Engineer: The target is a bacterial DUF3806 domain-containing protein.

Target sequence: MESAEDLVRLAETFASSISDLSGEHLDFSPASLAALDSLVDQWLHLAEVYAGAEALDLSAYALPTAAYAGEVFRRALGGEWYISEAPSAPPHLVLAGRFRLDVVQLVERFYRRASPPSLWDLYQAIERELERQPRPESDVDP

Starting binder: MNSEELRRHYKRLLQLYARLMELKAIIERTGDPRAIAAYERVLAEHYKLFPIVSEGMPEMMRGMYRETLN

Backbone model:
Amino acid sequence: MESAEDLVRLAETFASSISDLSGEHLDFSPASLAALDSLVDQWLHLAEVYAGAEALDLSAYALPTAAYAGEVFRRALGGEWYISEAPSAPPHLVLAGRFRLDVVQLVERFYRRASPPSLWDLYQAIERELERQPRPESDVDP
Amino acid sequence: MNSEELRRHYKRLLQLYARLMELKAIIERTGDPRAIAAYERVLAEHYKLFPIVSEGMPEMMRGMYRETLN
């Protein structure tokens, strides 16, 4: 991932491809995170019938999913992508100039049924936290 | 595999999963040998389709990633 633009392009490709695949509407709205939660649950259940949850190749899914979910957060809550200078290091997201997320790690844990239990619930928790700690004025500039 | 074919297989796989769950419940309640036979047929189709979908989806996603990064 060489730039924030590349990451957003990945999110857009994920959204269109998964929408076409599943019939769900991944439109970058916060509510679409609930749709994504449901899709991941479907994928994990299908894998359980075949060979267990480990049948999904998380290395292929994690970054595209994280790009989409993170871009939803960024658009709704205000923020910036940060791309590490290290070539293989994952990107991270800074919301409202202060709330840092390793979105790839979060998504990997989500797929493994660890924390969070839902990306939609995570969004709501972050939104509440940001409301409790008012954001810097710079987030409102165009 | 093109995206329309992947979509058809994905939706079929969801249908098979729902069928397996229904048949599993019937088998657990009754032991009906007809339900067992149906379960085995549906499971065989699931086993055939799942590798196709599970390879197609990651390849689609790795294709996205390779276009933006290497």
């Amino acid at each position: 991932m060489e730039s924030a633009e590349d990451l957003v392009r990945l999110a857009e490709t994920f959204a269109s491809s998964i929408s076409d695949l599943s019939g769900e509407h991944l439109d970058f709205s916060p509510a679409s995170l609930a749709a994504l939660d449901s899709l991941v649950d479907q994928w994990l259940h299908l894998a359980e019938v075949y060979a267990g949850a480990e049948a999904l190749d998380l290395s292929a899914y994690a970054l595209p999913t994280a790009a989409y979910a993170g871009e939803v957060f960024r658009r709704a809550l205000g923020g910036e992508w940060y791309i590490s200078e290290a070539p293989s290091a994952p990107p991270h997201l800074v919301l409202a100039g202060r709330f840092r997320l390793d979105v790839v790690q979060l998504v990997e844990r989500f797929y493994r049924r660890a924390s969070p239990p839902s990306l939609w619930d995570l969004y709501q928790a972050i939104e509440r936290e940001l409301e409790r700690q008012p954001r810097p004025e710079s987030d409102v500039d165009p | 595999m093109n995206s329309e074919e992947l979509r058809r297989h994905y939706k079929r796989l969801l249908q098979l999963y729902a069928r397996l769950m229904e048949l599993k419940a019937i088998i657990e309640r009754t032991g009906d040998p007809r339900a067992i036979a149906a379960y085995e047929r549906v499971l065989a189709e699931h086993y055939k389709l799942f590798p196709i979908v599970s390879e197609g989806m990651p390849e689609m996603m790795r294709g996205m990633y390779r276009e933006t990064l290497n």

All structures and binding outcomes here are computed predictions, not laboratory measurements.

The first candidate changes binder leucine 13 to arginine, in the first helix, where it touches target Leu46. Is it going to bind worse?

Analyst: Yes, far worse in the prediction, and no reliable bound arrangement emerges. A long, charged side chain probably suits this nonpolar contact poorly.

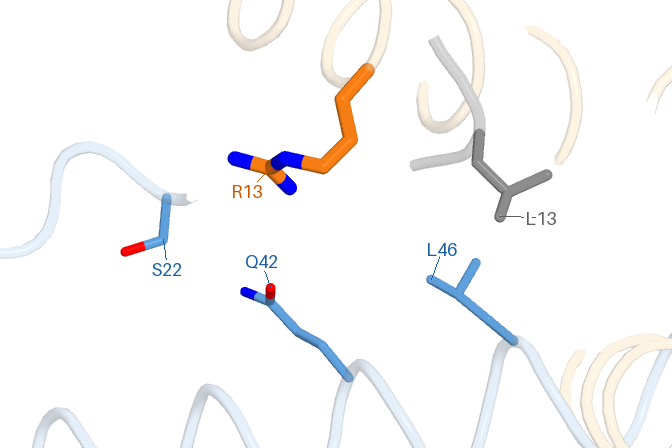
Leucine 13 to arginine, overlaid on the earlier design's pose near target Ser22, Gln42 and Leu46, with the old side chain gray, the new one orange and target residues blue. Throughout, dashed lines are the polar contacts of just the one model drawn; only those that persist from model to model count as bonds in the text.

Engineer: In the binder's second helix, Phe50 meets target Leu46, Ala47, Tyr50 and Ala55. Does phenylalanine 50 to tyrosine leave binding unchanged?

Analyst: No, predicted binding rises sharply, and this becomes the incumbent. The ring keeps those partners except Ala55, while binder Tyr47 now touches target Ala51 and hydrogen-bonds to its backbone. The added hydroxyl has no evident partner, so the benefit may be indirect.

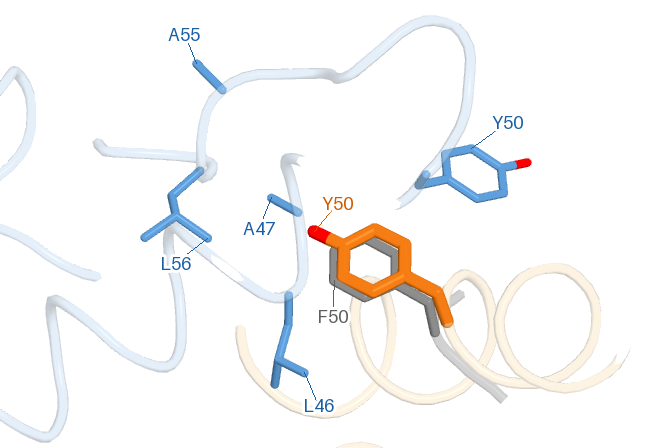
Phenylalanine 50 to tyrosine, with target Leu46, Ala47, Tyr50, Ala55 and Leu56.

Engineer: That binder Tyr47 also leans against target Tyr50. Predict the effect of tyrosine 47 to arginine on complex formation.

Analyst: It is predicted to be disfavoured. Arginine still reaches target Tyr50 but loses Ala51, hydrogen bond included. A flexible chain may fit here less well than a ring.

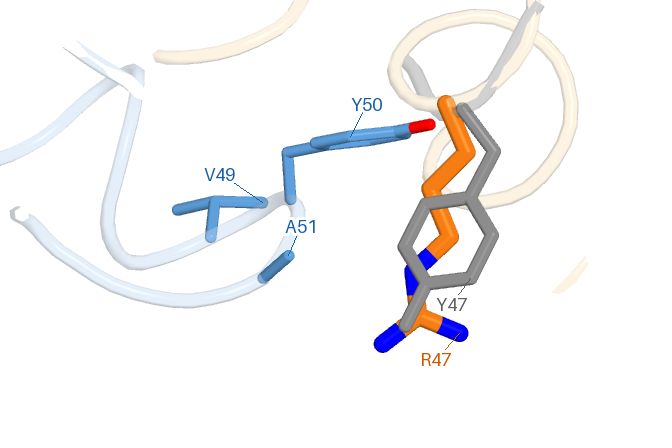
Tyrosine 47 to arginine, with target Val49, Tyr50 and Ala51.

Engineer: Back at the binder's Leu13, against target Leu46, will leucine 13 to tyrosine engage the target more strongly?

Analyst: No, much less strongly, as modelled. Tyrosine keeps that contact, but binder Leu14 loses it, and the hydrogen bonds from binder Tyr10 to target Gln42 and binder Tyr47 to target Ala51 disappear. Despite new contacts elsewhere, the bulky ring seems to disturb its neighbours.

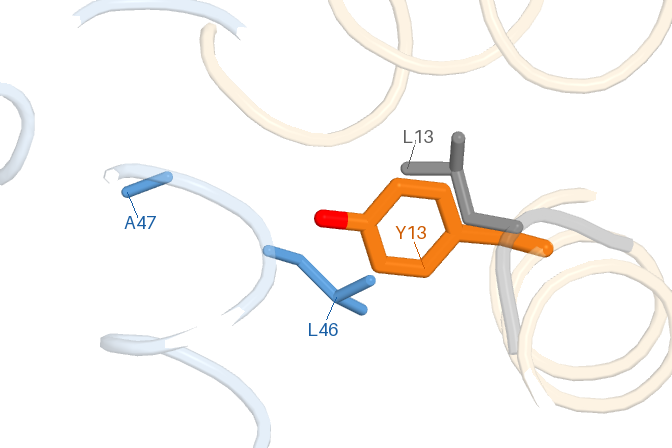
Leucine 13 to tyrosine, with target Leu46 and Ala47.

Engineer: Binder Leu69, in the tail, only grazes target Asp6. Does leucine 69 to phenylalanine weaken the interaction?

Analyst: Yes, it is predicted to. The ring lies against target Met1, Asp6 and Leu10, so the added contact doesn't explain the decline.

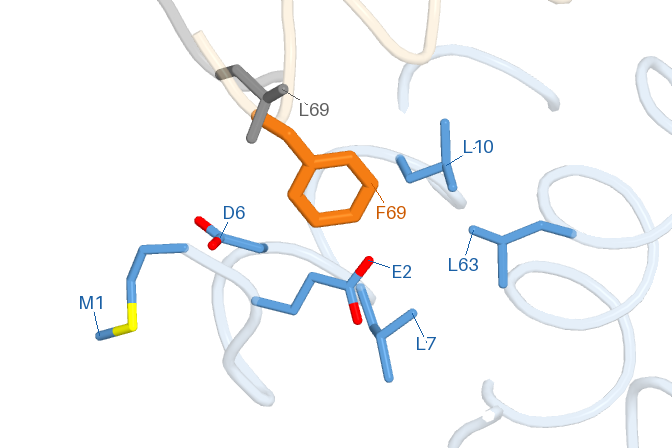
Leucine 69 to phenylalanine, with target residues including Met1, Asp6 and Leu10.

Engineer: The binder's Tyr50 rests on target Leu46, Ala47 and Tyr50. Is the tyrosine 50 to glutamate candidate going to bind worse?

Analyst: Yes, far worse by prediction. Glutamate retains only target Tyr50, and binder Tyr47 lets go of target Ala51. This largely nonpolar patch seems to need a ring's broad face, which a carboxylate cannot supply.

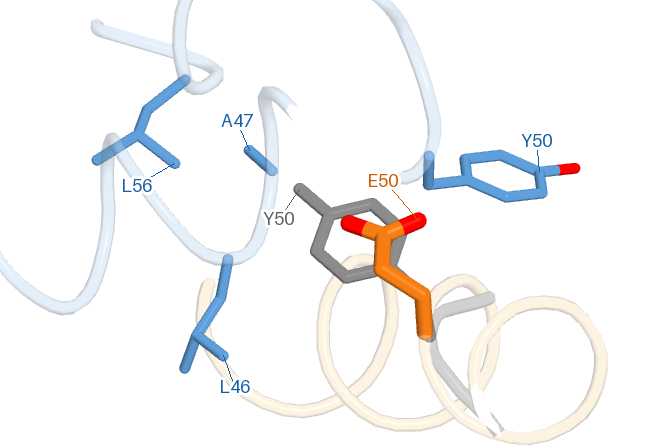
Tyrosine 50 to glutamate, with target Leu46, Ala47, Tyr50 and Leu56.

Engineer: Binder Leu6, early in the first helix, touches target Leu21. Does leucine 6 to aspartate leave binding unchanged?

Analyst: No, computed binding drops steeply, with no dependable placement on the target. Pressing a charge against a leucine is probably costly, since it sheds water without gaining a polar partner.

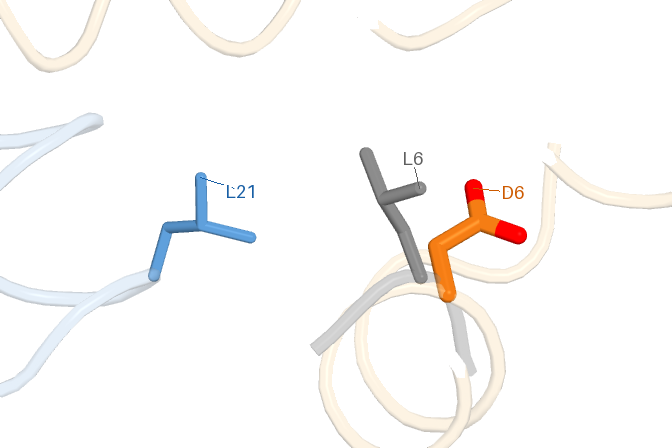
Leucine 6 to aspartate, overlaid on the earlier design's pose beside target Leu21.

Engineer: Binder Met64, in the second helix, contacts target Thr13 and Phe14. What does methionine 64 to tyrosine do to complex formation?

Analyst: It is predicted to be strongly disfavoured. Tyrosine keeps target Thr13 but trades Phe14 for Ser17. Binder Met61 also loses target Ala60, and binder Tyr47 loses target Ala51. The rigid ring apparently cannot settle where methionine bends to fit.

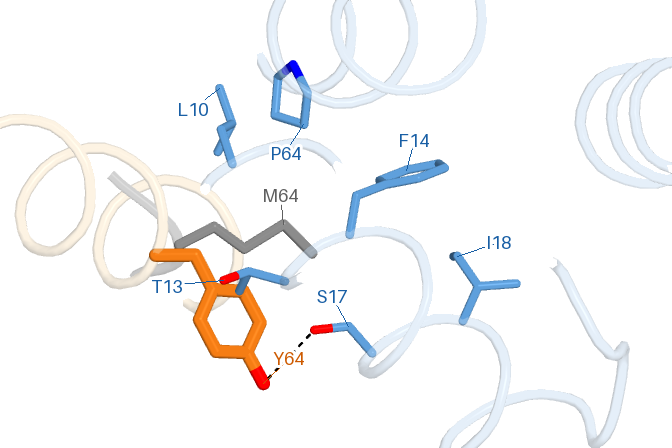
Methionine 64 to tyrosine, with target residues including Thr13, Phe14 and Ser17.

Engineer: Returning to the binder's contact with target Leu21, will leucine 6 to alanine give stronger engagement?

Analyst: No, it is expected to be much weaker. Alanine scarcely reaches Leu21, and a new hydrogen bond from binder Tyr17 to target His45 doesn't compensate. Being uncharged seems insufficient without the length to cover that leucine.

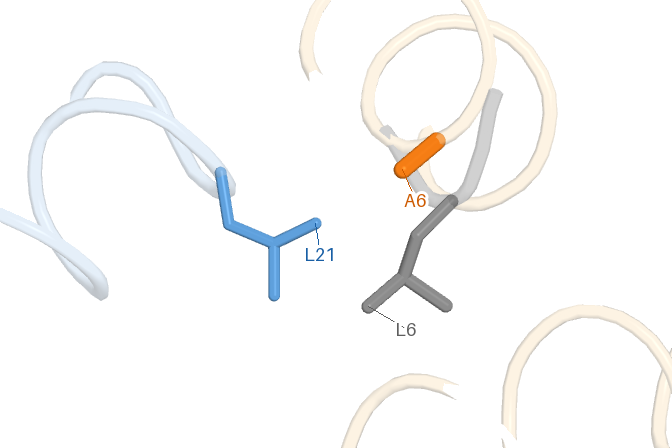
Leucine 6 to alanine, with target Leu21.

Engineer: Does leucine 13 to glycine, removing the binder side chain that touches target Leu46, weaken the interaction?

Analyst: Yes, the modelled interaction weakens. Glycine hardly meets Leu46, and binder Tyr17 loses that residue too, although binder Tyr10 gains it. Glycine may also loosen the helix. Together with arginine and tyrosine, this suggests the position suits a medium-sized nonpolar side chain.

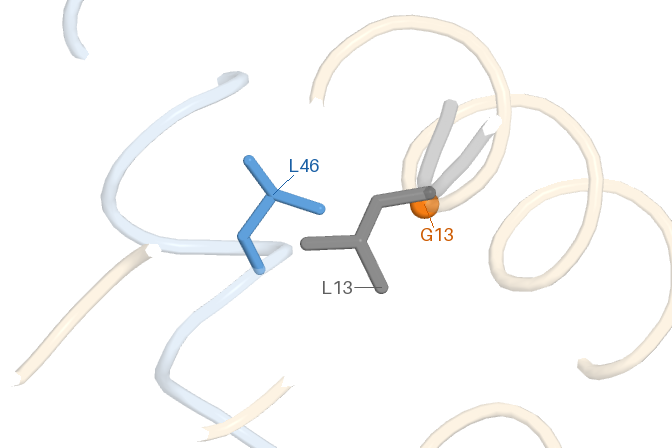
Leucine 13 to glycine, with target Leu46.

Engineer: Binder Leu43, in the second helix, just brushes target Val49. Is leucine 43 to proline going to make binding worse?

Analyst: Yes, predicted binding is worse. Proline has no lasting target contact, binder His46 loses target Val49, and binder Tyr47 loses target Ala51. Lacking a backbone amide hydrogen, proline may distort the helix that carries them.

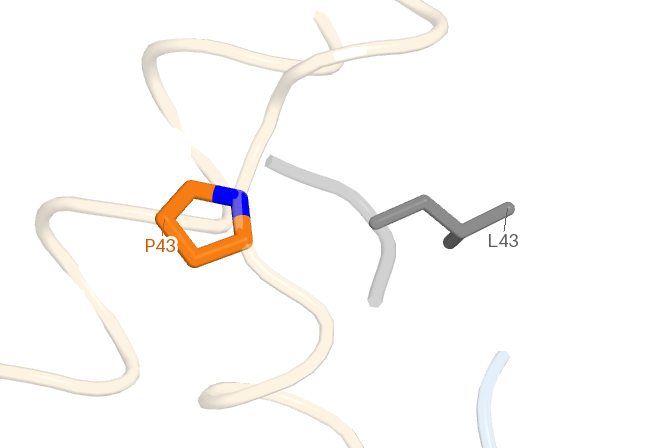
Leucine 43 to proline, with the old binder overlaid on the new pose and no target residue near enough to draw.

Engineer: Binder His46 touches target Leu46 and Val49, and hydrogen-bonds to the backbone of that leucine. Does histidine 46 to phenylalanine leave binding unchanged?

Analyst: No, predicted binding goes up, making this the incumbent. Phenylalanine keeps both neighbours and adds target Tyr50. It gives up histidine's hydrogen bond, and binder Tyr47 loses its bond and contact with target Ala51. Better nonpolar coverage plausibly outweighs those losses.

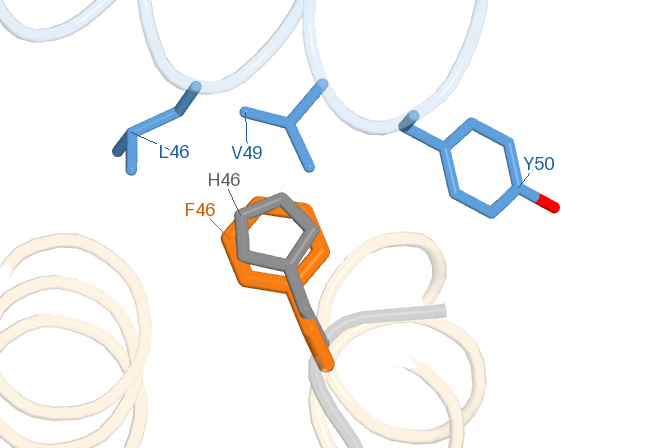
Histidine 46 to phenylalanine, with target Leu46, Val49 and Tyr50.

Engineer: Binder Met61 nestles among target Phe14, Trp43, Ala60, Tyr61 and Pro64. Predict how methionine 61 to leucine affects complex formation.

Analyst: The prediction strongly disfavours it. Leucine holds on to target Tyr61 alone. Both side chains are hydrophobic, so shape is the likely cause: the shorter, branched one cannot reach as far into this pocket.

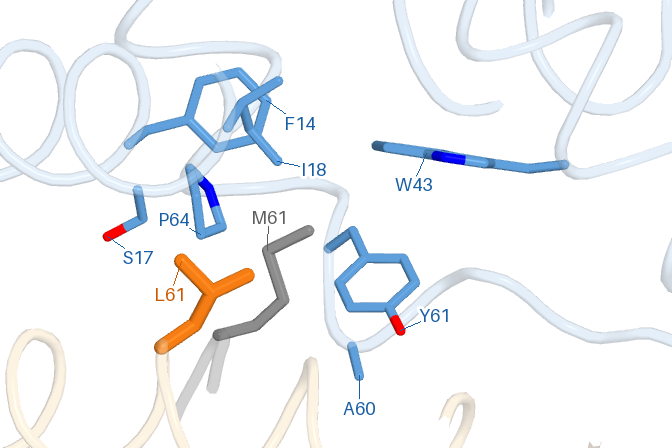
Methionine 61 to leucine, with target residues including Phe14, Trp43, Ala60, Tyr61 and Pro64.

Engineer: Binder Thr68, ending the second helix, meets target Asp6, Arg9 and Leu10. Will threonine 68 to isoleucine engage the target more strongly?

Analyst: No, about as strongly in the prediction, so the incumbent stays. Isoleucine keeps those partners and adds target Met1. Binder Met64 gains target Leu10 while binder Met61 loses target Trp43, so the changes may cancel.

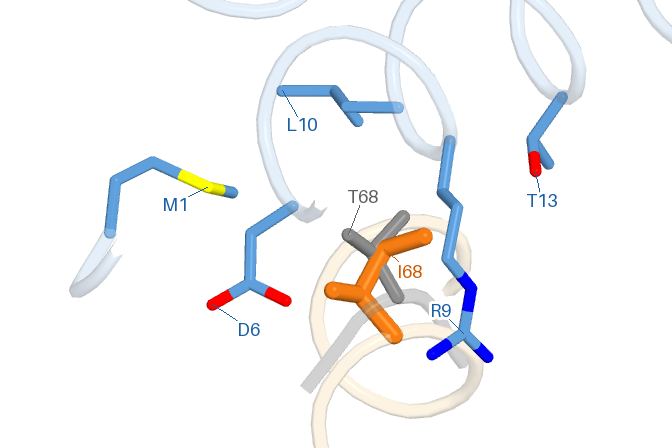
Threonine 68 to isoleucine, with target Met1, Asp6, Arg9, Leu10 and Thr13.

Engineer: Does leucine 6 to tryptophan, again at the binder's contact with target Leu21, weaken the interaction?

Analyst: Yes, the computed interaction is far weaker. Tryptophan still touches Leu21, but binder Met57 no longer does, and binder Met61 loses target Trp43 and Ala60. The large ring probably unseats the second helix. With aspartate and alanine, this points to a need for both leucine's size and its nonpolar character.

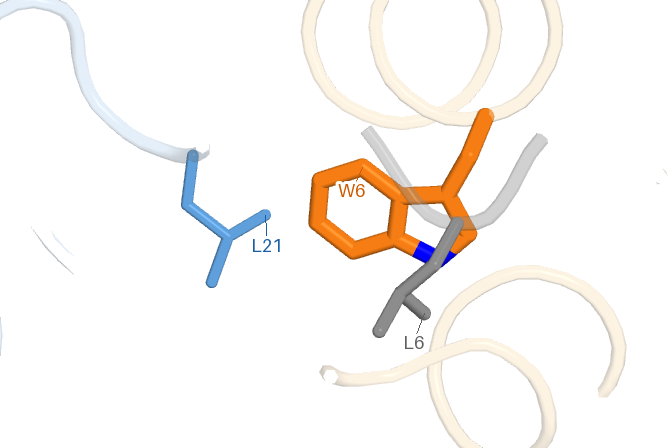
Leucine 6 to tryptophan, with target Leu21.

Engineer: Binder Pro58, in the second helix, lies against target Tyr61. Is the proline 58 to glutamate candidate going to bind worse?

Analyst: No, it is predicted to bind better and becomes the incumbent. Glutamate touches target Ala60 instead, and binder Arg7 gains a hydrogen bond to the backbone of target Asp20. The new charge sits near target Asp57, which should repel it, so the local contacts don't explain the gain. Removing proline may let the helix settle differently.

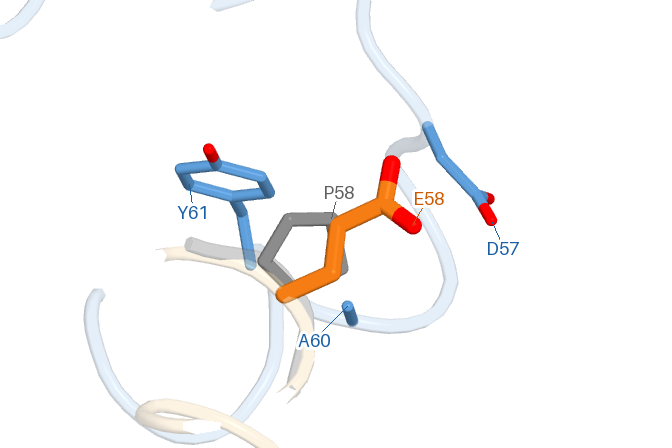
Proline 58 to glutamate, with target Asp57, Ala60 and Tyr61.

Engineer: Which design comes out best overall?

Analyst: That one, carrying phenylalanine 50 to tyrosine, histidine 46 to phenylalanine and proline 58 to glutamate. Its interface is confidently modelled, and it is predicted to bind far better than the start.

Final binder: MNSEELRRHYKRLLQLYARLMELKAIIERTGDPRAIAAYERVLAEFYKLYPIVSEGMEEMMRGMYRETLN

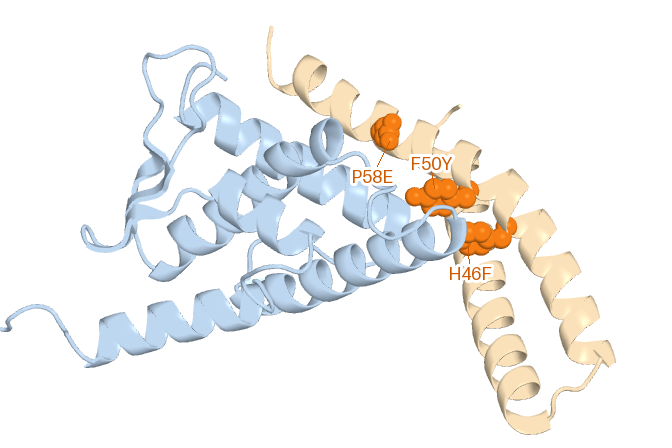
The final complex, with the target pale blue, the binder pale orange and side chains that differ from the start as orange spheres.

Engineer: What does this target want from a binder?

Analyst: The predictions favour closely fitted nonpolar contacts. On the binder, that means leucines at 6 and 13 against target Leu21 and Leu46, and aromatic rings at 46, 47 and 50 around target Tyr50. It also means flexible methionines at 61 and 64 beside target Phe14. Glutamate is preferred to proline at binder position 58, while 68 accepts threonine or isoleucine.

Binder Tyr10 hydrogen-bonds to target Gln42 and Trp43, and binder Arg62 forms a salt bridge with target Asp57, though no substitution tests either.

The predictions argue against charges on the nonpolar patches, larger or smaller replacements for the two leucines, and proline at binder position 43. Extra contact alone, as with phenylalanine at binder position 69, is no assurance of better predicted binding.